Client: The target is an antiterminator Q family protein from Aeromonadaceae, possibly one domain of it: MNVKHLLQNWGNWSRCRIGTEYPPVALGMVDAVRWSQNSLDLTFTDEIALAVDRSVAELKNFEGEGRNLHYLLKHYYVSCYSCRYLSEVYNCRPDRISRELARAEMWVAARLHSDPLVRVA

The starting nanobody, numbered sequentially, is: EVQLVESGGGLVQPGGSLRLSCAASGGSSSISEMGWFRQAPGKEREFVAAILWEIGGTAYADSVKGRFTISADNSKNTAYLQMNSLKPEDTAVYYCAKKSNFYSADWGQGTLVTVSS

The predicted pose of the binder on its target:
Amino acid sequence: MNVKHLLQNWGNWSRCRIGTEYPPVALGMVDAVRWSQNSLDLTFTDEIALAVDRSVAELKNFEGEGRNLHYLLKHYYVSCYSCRYLSEVYNCRPDRISRELARAEMWVAARLHSDPLVRVA
Amino acid sequence: EVQLVESGGGLVQPGGSLRLSCAASGGSSSISEMGWFRQAPGKEREFVAAILWEIGGTAYADSVKGRFTISADNSKNTAYLQMNSLKPEDTAVYYCAKKSNFYSADWGQGTLVTVSS
């Protein structure tokens, strides 16, 4: 299981599920490569997507850093904001964004490892 | 559904200042991201500034950095854009947008800012 791949598919699934395009506001804000990727892997079922969605949502239940990691995952994978834009919004260096993203990804990976639905699939 | 009402636009001389307001009403949101965008005649809409309430962060287009300041009053569900040192190139219809979730945004009707001698 590659958690980055799962989160990318989850982001694509989240945007496709609502059927509404994000406004054309994203010049310089959005990573154009990730934004243009709308397809899902054939093995990425709605059940897997919901499991990922639940795991990301659980981060919000932790005060402080957990809540920030929740928003970072959403901004990076669902909104597809560029690391440059995120660095500006979070007021930190790009390598800090990369480290915090890795922390959030590791947490999601650990949570999904315990999920029988994702482990069986 | 969220309704957005912009105000504060008008005619101002180069070097002048204006303060735009965007009041949001209706609906509810677990995510609060508000932004300002502008569209000059014959051009595409472009990003101006954004504030992400949940993390307390702001971002600006390069063309307005140092001159414009976005702020918000969360208790009034209102965002503000302080525009200083205005230039003729800032002439546009200014729109506010509120991203109530990570999937979609609502837009205001716009307020005209004209910077002219």

Consultant: All structures here are modeled, so every effect on binding is a prediction rather than a measurement.

Client: The first trial is G57D/Y103N. The binder's G57, in CDR2, grazes target V89, while Y103, in CDR3, rests against target S14, I18 and V78.

Consultant: The pair ranks far lower, so the starting design remains the incumbent. The variant has no reliable pose. Losing a ring against hydrophobic I18 and V78 could be costly, as could placing a charge near V89.

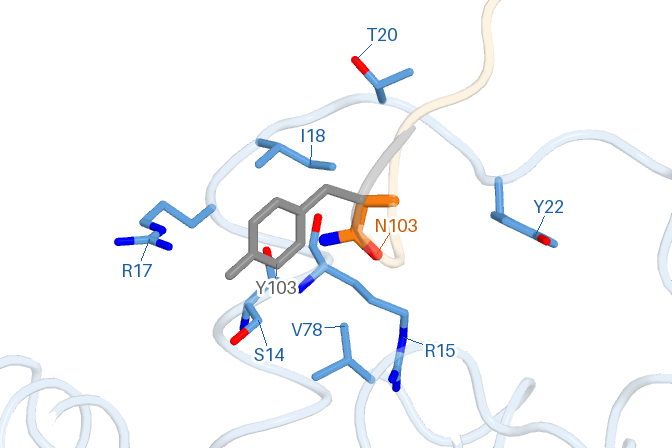
Y103N overlaid on the earlier pose near I18 and V78, with the old side chain gray, the new one orange and target residues blue. These views use one predicted model apiece and draw its polar contacts as dashes; a bond that most other predictions lack is treated as absent in the text.

Client: What about I55Y/A105V? I55, in CDR2, packs against target V89 and Y90; A105, in CDR3, has no consistent contact.

Consultant: Predicted affinity decreases, and no dependable placement emerges. Tyrosine may be too bulky for the isoleucine's spot, though the valine could also contribute.

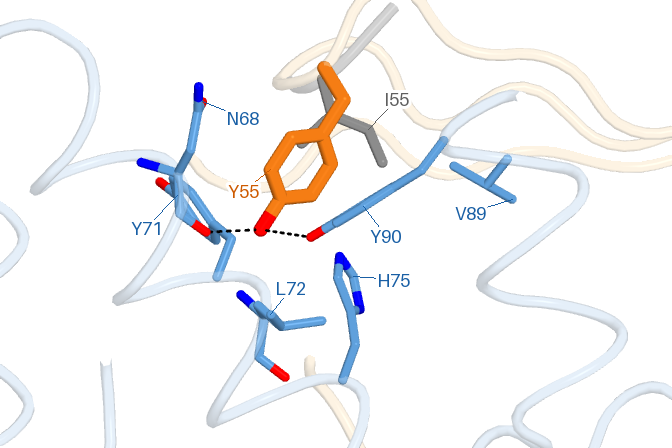
I55Y with target Y71, H75, V89 and Y90.

Client: And A50E/I55T? A50, in CDR2, just brushes target Y85, and I55 lies on V89 and Y90.

Consultant: That is expected to hurt badly. The binding geometry is uncertain, but both changes bring polar groups to a largely hydrophobic surface, where they may shed water without finding partners.

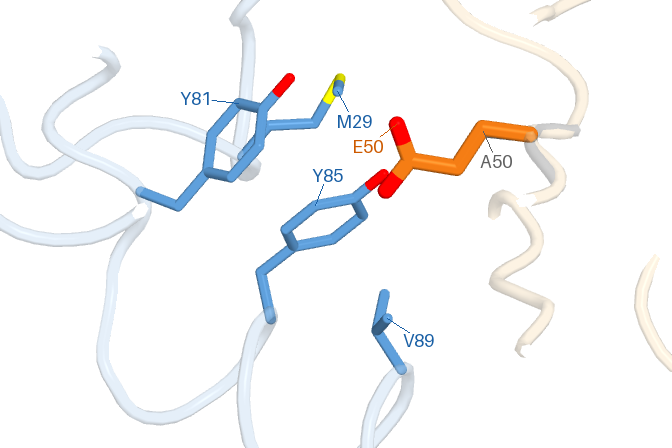
A50E overlaid on the earlier pose near target M29, Y81 and Y85.

Client: Next is L52T/S104W. L52, in CDR2, contacts target H75 and V89; S104, in CDR3, hardly reaches I18.

Consultant: It ranks lower, without a trustworthy pose. Threonine may be too short to span H75 and V89, or tryptophan may crowd its surroundings.

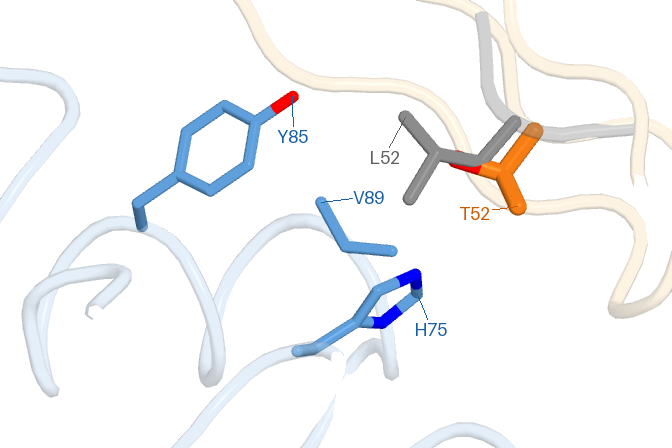
L52T with target H75, Y85 and V89.

Client: How does W53F/F102Y fare? W53, in CDR2, has no lasting contact. F102, in CDR3, lies along target Y71, K74, H75 and V78.

Consultant: Predicted affinity increases, making this the incumbent. F53 also stays off the target. Y102 loses Y71, keeps the other contacts, and hydrogen-bonds through its backbone to target S79. The binder's E54 gains a hydrogen bond to target H75. Those bonds may explain the gain, but neither change is tested alone.

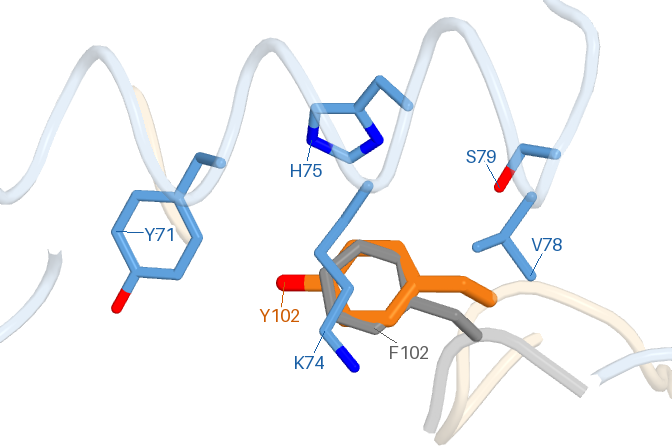
F102Y with target Y71, K74, H75, V78 and S79.

Client: From there, E54Y/A59M, both in CDR2? E54 packs against target Y71 and bonds to H75, and A59 sits on target Y85 and E88.

Consultant: It ranks far lower, with no convincing pose. Tyrosine removes the carboxylate available to H75, and methionine may not fit where alanine lies close to the helix.

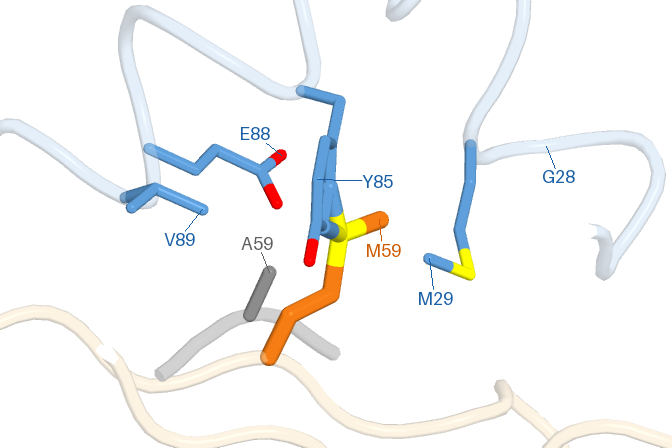
A59M with target Y85, E88 and V89.

Client: Then A50R/G57R? The old residues only skim target Y85 and V89, respectively.

Consultant: Predicted affinity decreases sharply, and the complex is poorly defined. Light contact need not mean spare room: these small residues may allow a close approach that long, charged arginines block.

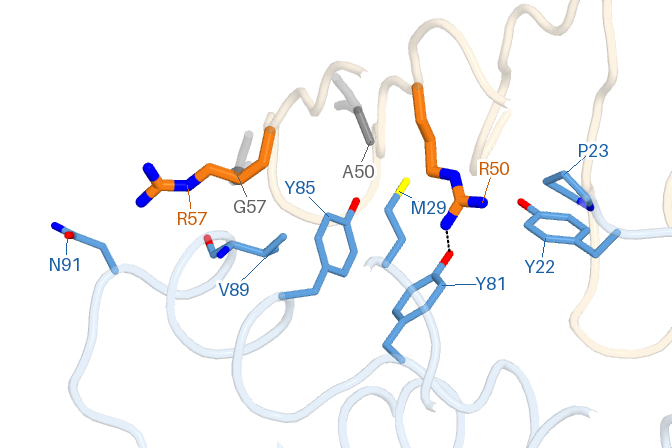
A50R/G57R overlaid on the earlier pose near target Y81, Y85 and V89.

Client: What of Y102N/D106S, in CDR3? Y102 packs against target K74, H75 and V78 and bonds to S79; D106 has no regular contact.

Consultant: This ranks far higher and becomes the incumbent. N102 merely grazes target I18, and S106 makes no stable contact. The binder's I55 now reaches target H75, while its Y103 gains K74 and loses R15. The bond from E54 to H75 disappears. The contacts don't readily explain so large a gain. Removing the ring may let its neighbors settle, or removing the charge at 106 may matter.

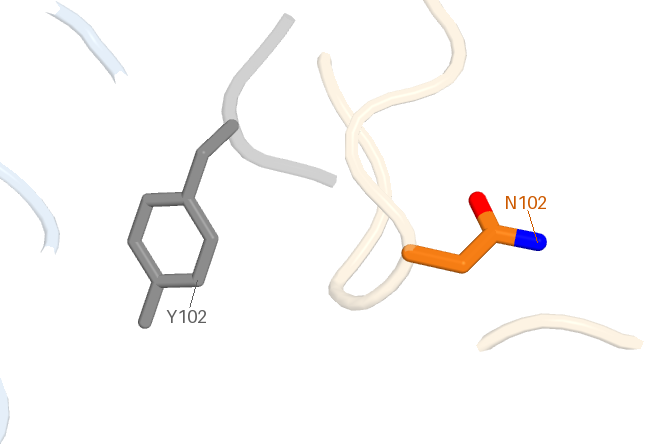
Y102N with the old binder overlaid on the new pose and no target residue close enough to draw.

Client: Now I55W/Y103M. I55 touches target Y71, H75, V89 and Y90, and Y103 touches target I18, K74 and V78.

Consultant: Those changes are expected to hurt substantially, and no credible pose results. Both remain hydrophobic, so shape may be the problem: tryptophan is much larger than isoleucine, and methionine lacks tyrosine's flat face.

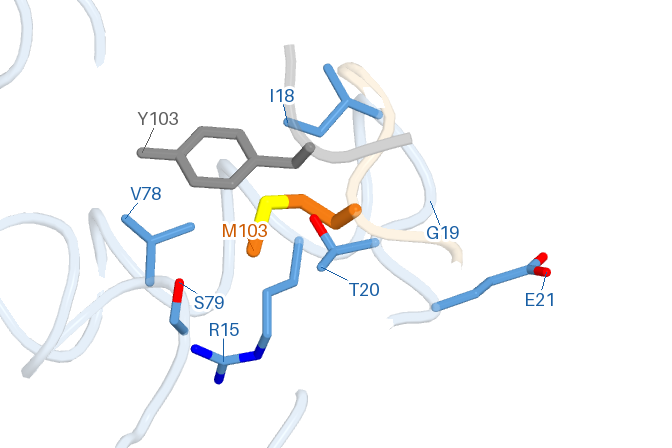
Y103M overlaid on the earlier pose near target I18 and V78.

Client: And I55V/N102F? I55 has those same neighbors, whereas N102 only brushes target I18.

Consultant: The variant ranks far lower. The pose shifts, and V55 keeps only target Y90. F102 lands on target Y71, K74 and H75, while the binder's Y103 loses K74. Binder F37 trades target M29 for L27, F47 gains G28, and L52 gains Y85. These additions apparently cannot offset a shortened residue 55, a competing ring at 102, or both.

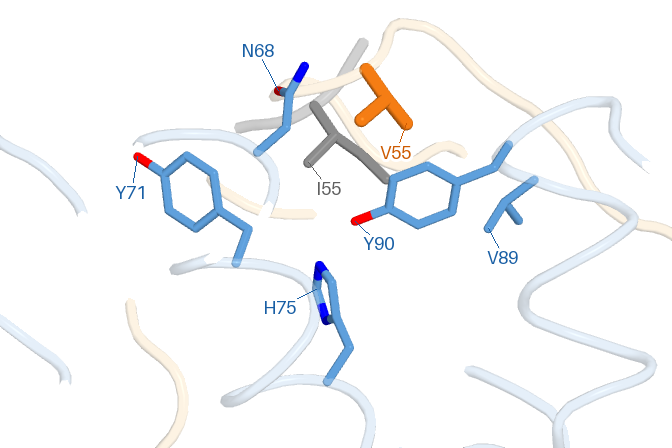
I55V with target Y71, H75, V89 and Y90.

Client: What happens with G57P/N101F? G57 skims target V89, and N101, in CDR3, skims target K74.

Consultant: A large decrease in affinity is predicted, with the placement unresolved. Proline restricts a backbone that glycine leaves flexible, which could distort CDR2. The added phenyl ring might also clash.

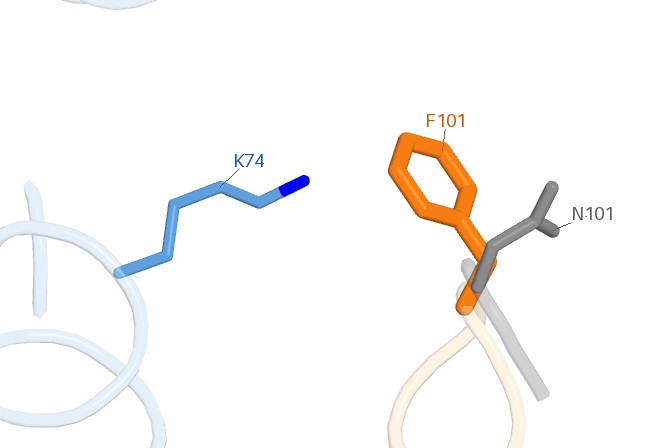
N101F overlaid on the earlier pose beside target K74.

Client: How about G57I/A59N? G57 is just within reach of target V89, and A59 lies against Y85 and E88.

Consultant: It ranks far lower and has no reliable pose. Charged, cyclic and now branched replacements for G57 have all appeared in losing pairs. That suggests limited space or a need for glycine's flexibility, though asparagine may itself crowd position 59.

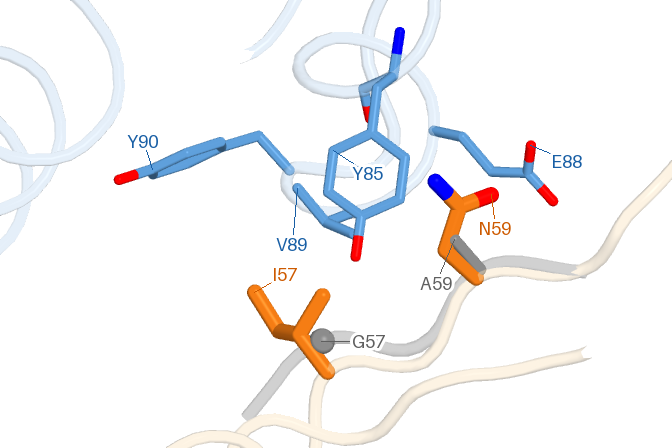
G57I/A59N overlaid on the earlier pose near target Y85, E88 and V89.

Client: Next, I55V/A105L. I55 bridges target Y71, H75, V89 and Y90, and A105 now touches target Y22.

Consultant: Predicted affinity decreases steeply. L105 retains Y22, but V55 again holds only Y90. Seeing the same loss alongside different partner changes suggests that isoleucine's extra carbon matters for reaching across this patch.

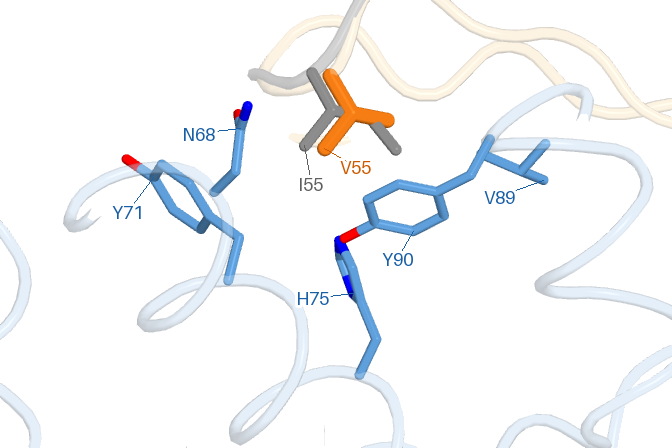
I55V among target Y71, H75, V89 and Y90.

Client: And S28T/L52F? S28, in CDR1, makes no persistent contact, while L52 packs against target H75 and V89.

Consultant: This is expected to help, and it becomes the incumbent. T28 stays off the target. F52 keeps both contacts and adds target Y81 and Y85, although binder I55 loses H75 and F37 loses M29. The larger ring plausibly fills an aromatic hollow, but a contribution from T28 cannot be excluded.

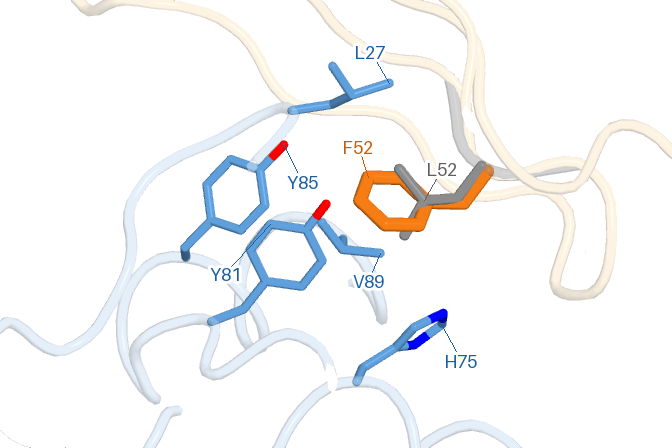
L52F with target H75, Y81, Y85 and V89.

Client: What about E54A/A59M? E54 now has a backbone hydrogen bond to target R67 and packs against Y71. A59 still meets target Y85 and E88.

Consultant: It ranks far lower, with no well-defined complex. A59M has now appeared in two poor pairs, consistent with crowding, but both also remove E54, so the cause stays ambiguous.

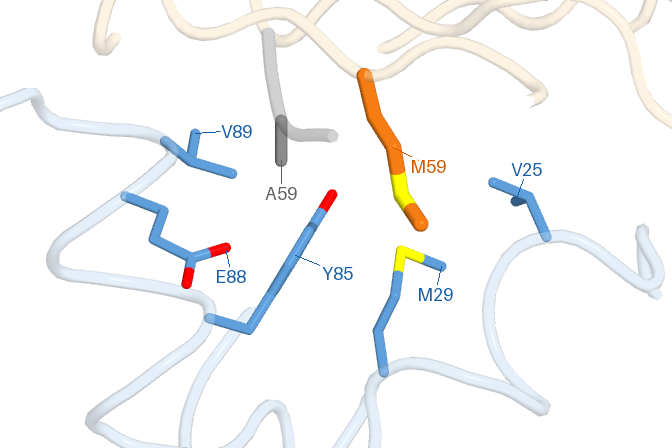
A59M near target M29, Y85, E88 and V89.

Client: Then G35L/Y103F? G35, in CDR1, lightly touches target L27, and Y103 lies on target I18, K74 and V78.

Consultant: Predicted affinity decreases greatly. L35 reaches target M29. F103 keeps I18 and V78 and gains a backbone hydrogen bond to target T20, but loses K74. Binder E33 also loses its packing on target Y81, and E54 its bond to R67. Leucine may wedge the surfaces apart, or the tyrosine hydroxyl may be missed.

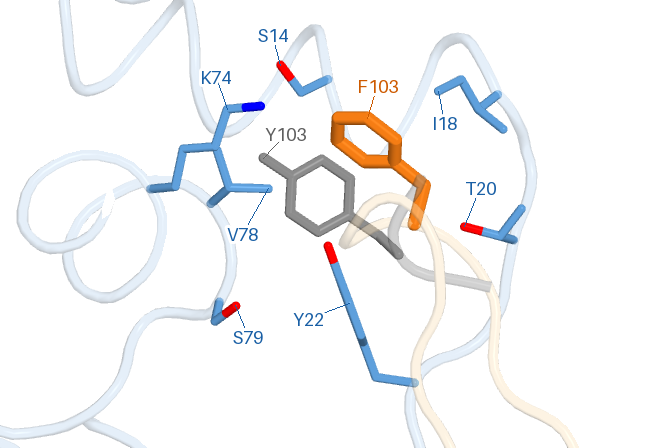
Y103F with target I18, T20, K74 and V78.

Client: How does F52Y/K99W do? F52 nestles among target H75, Y81, Y85 and V89. K99, in CDR3, packs against target L27 and hydrogen-bonds to S79 and the backbone of V25.

Consultant: The pair is expected to hurt severely, and the pose is uncertain. Tryptophan cannot reproduce lysine's flexible reach and bonding amine, while tyrosine may bury an unpaired hydroxyl.

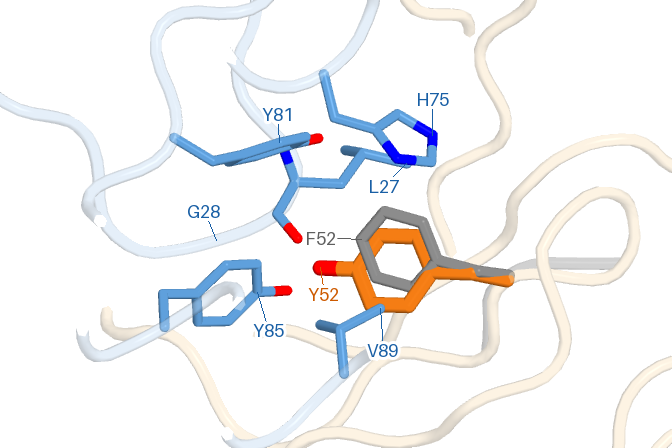
F52Y overlaid on the earlier pose among target H75, Y81, Y85 and V89.

Client: And G35P/E54Y? G35 grazes target L27; E54 contacts target Y71 and bonds through its backbone to R67.

Consultant: It ranks far lower. P35 has no consistent contact, and Y54 keeps Y71 but loses the R67 bond. Proline could disturb the local backbone, or tyrosine could displace the CDR2 tip.

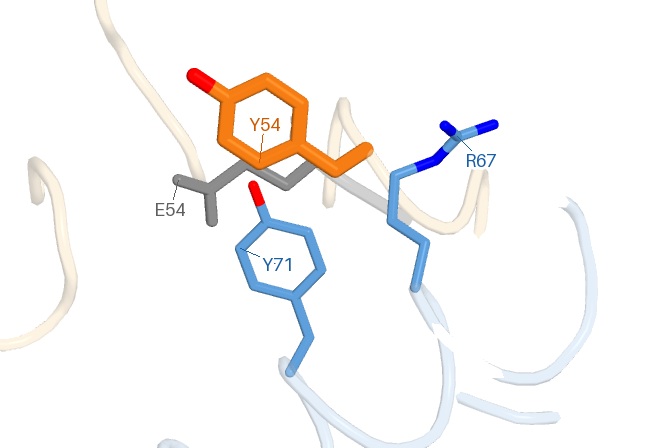
E54Y with target R67 and Y71.

Client: Which design comes out best overall?

Consultant: The incumbent carrying S28T/L52F/W53F/F102N/D106S, which ranks far higher than the start and has a confidently predicted interface: EVQLVESGGGLVQPGGSLRLSCAASGGTSSISEMGWFRQAPGKEREFVAAIFFEIGGTAYADSVKGRFTISADNSKNTAYLQMNSLKPEDTAVYYCAKKSNNYSASWGQGTLVTVSS

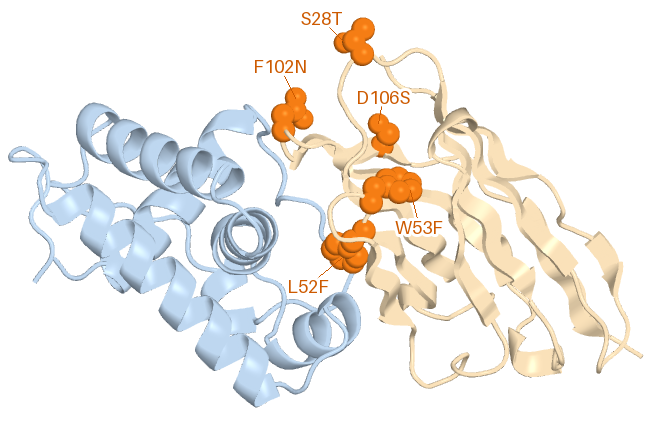
The final complex, with the target pale blue, the binder pale orange and side chains differing from the start as orange spheres.

Client: So what does this target want from a binder?

Consultant: The predictions favor closely fitted hydrophobic side chains against its helices: phenylalanine at binder position 52 among target H75, Y81, Y85 and V89, isoleucine at 55 against Y71, V89 and Y90, and tyrosine at 103 against I18, K74 and V78. Framework F37, F47 and W107 cover the target loop from V25 to G28.

The favored design also keeps its polar anchors. Binder E33 bonds to target Y81, E54's backbone to R67, and K99 to V25 and S79, while target E88 takes a salt bridge from K65 and a backbone bond from Y60.

The predictions lean toward small residues at binder positions 35, 50, 57 and 59, and asparagine at 102 alongside serine at 106. They argue against charge or bulk at those tight spots, proline in place of those glycines, and resizing I55. Because every change comes paired, each single-position preference remains an inference.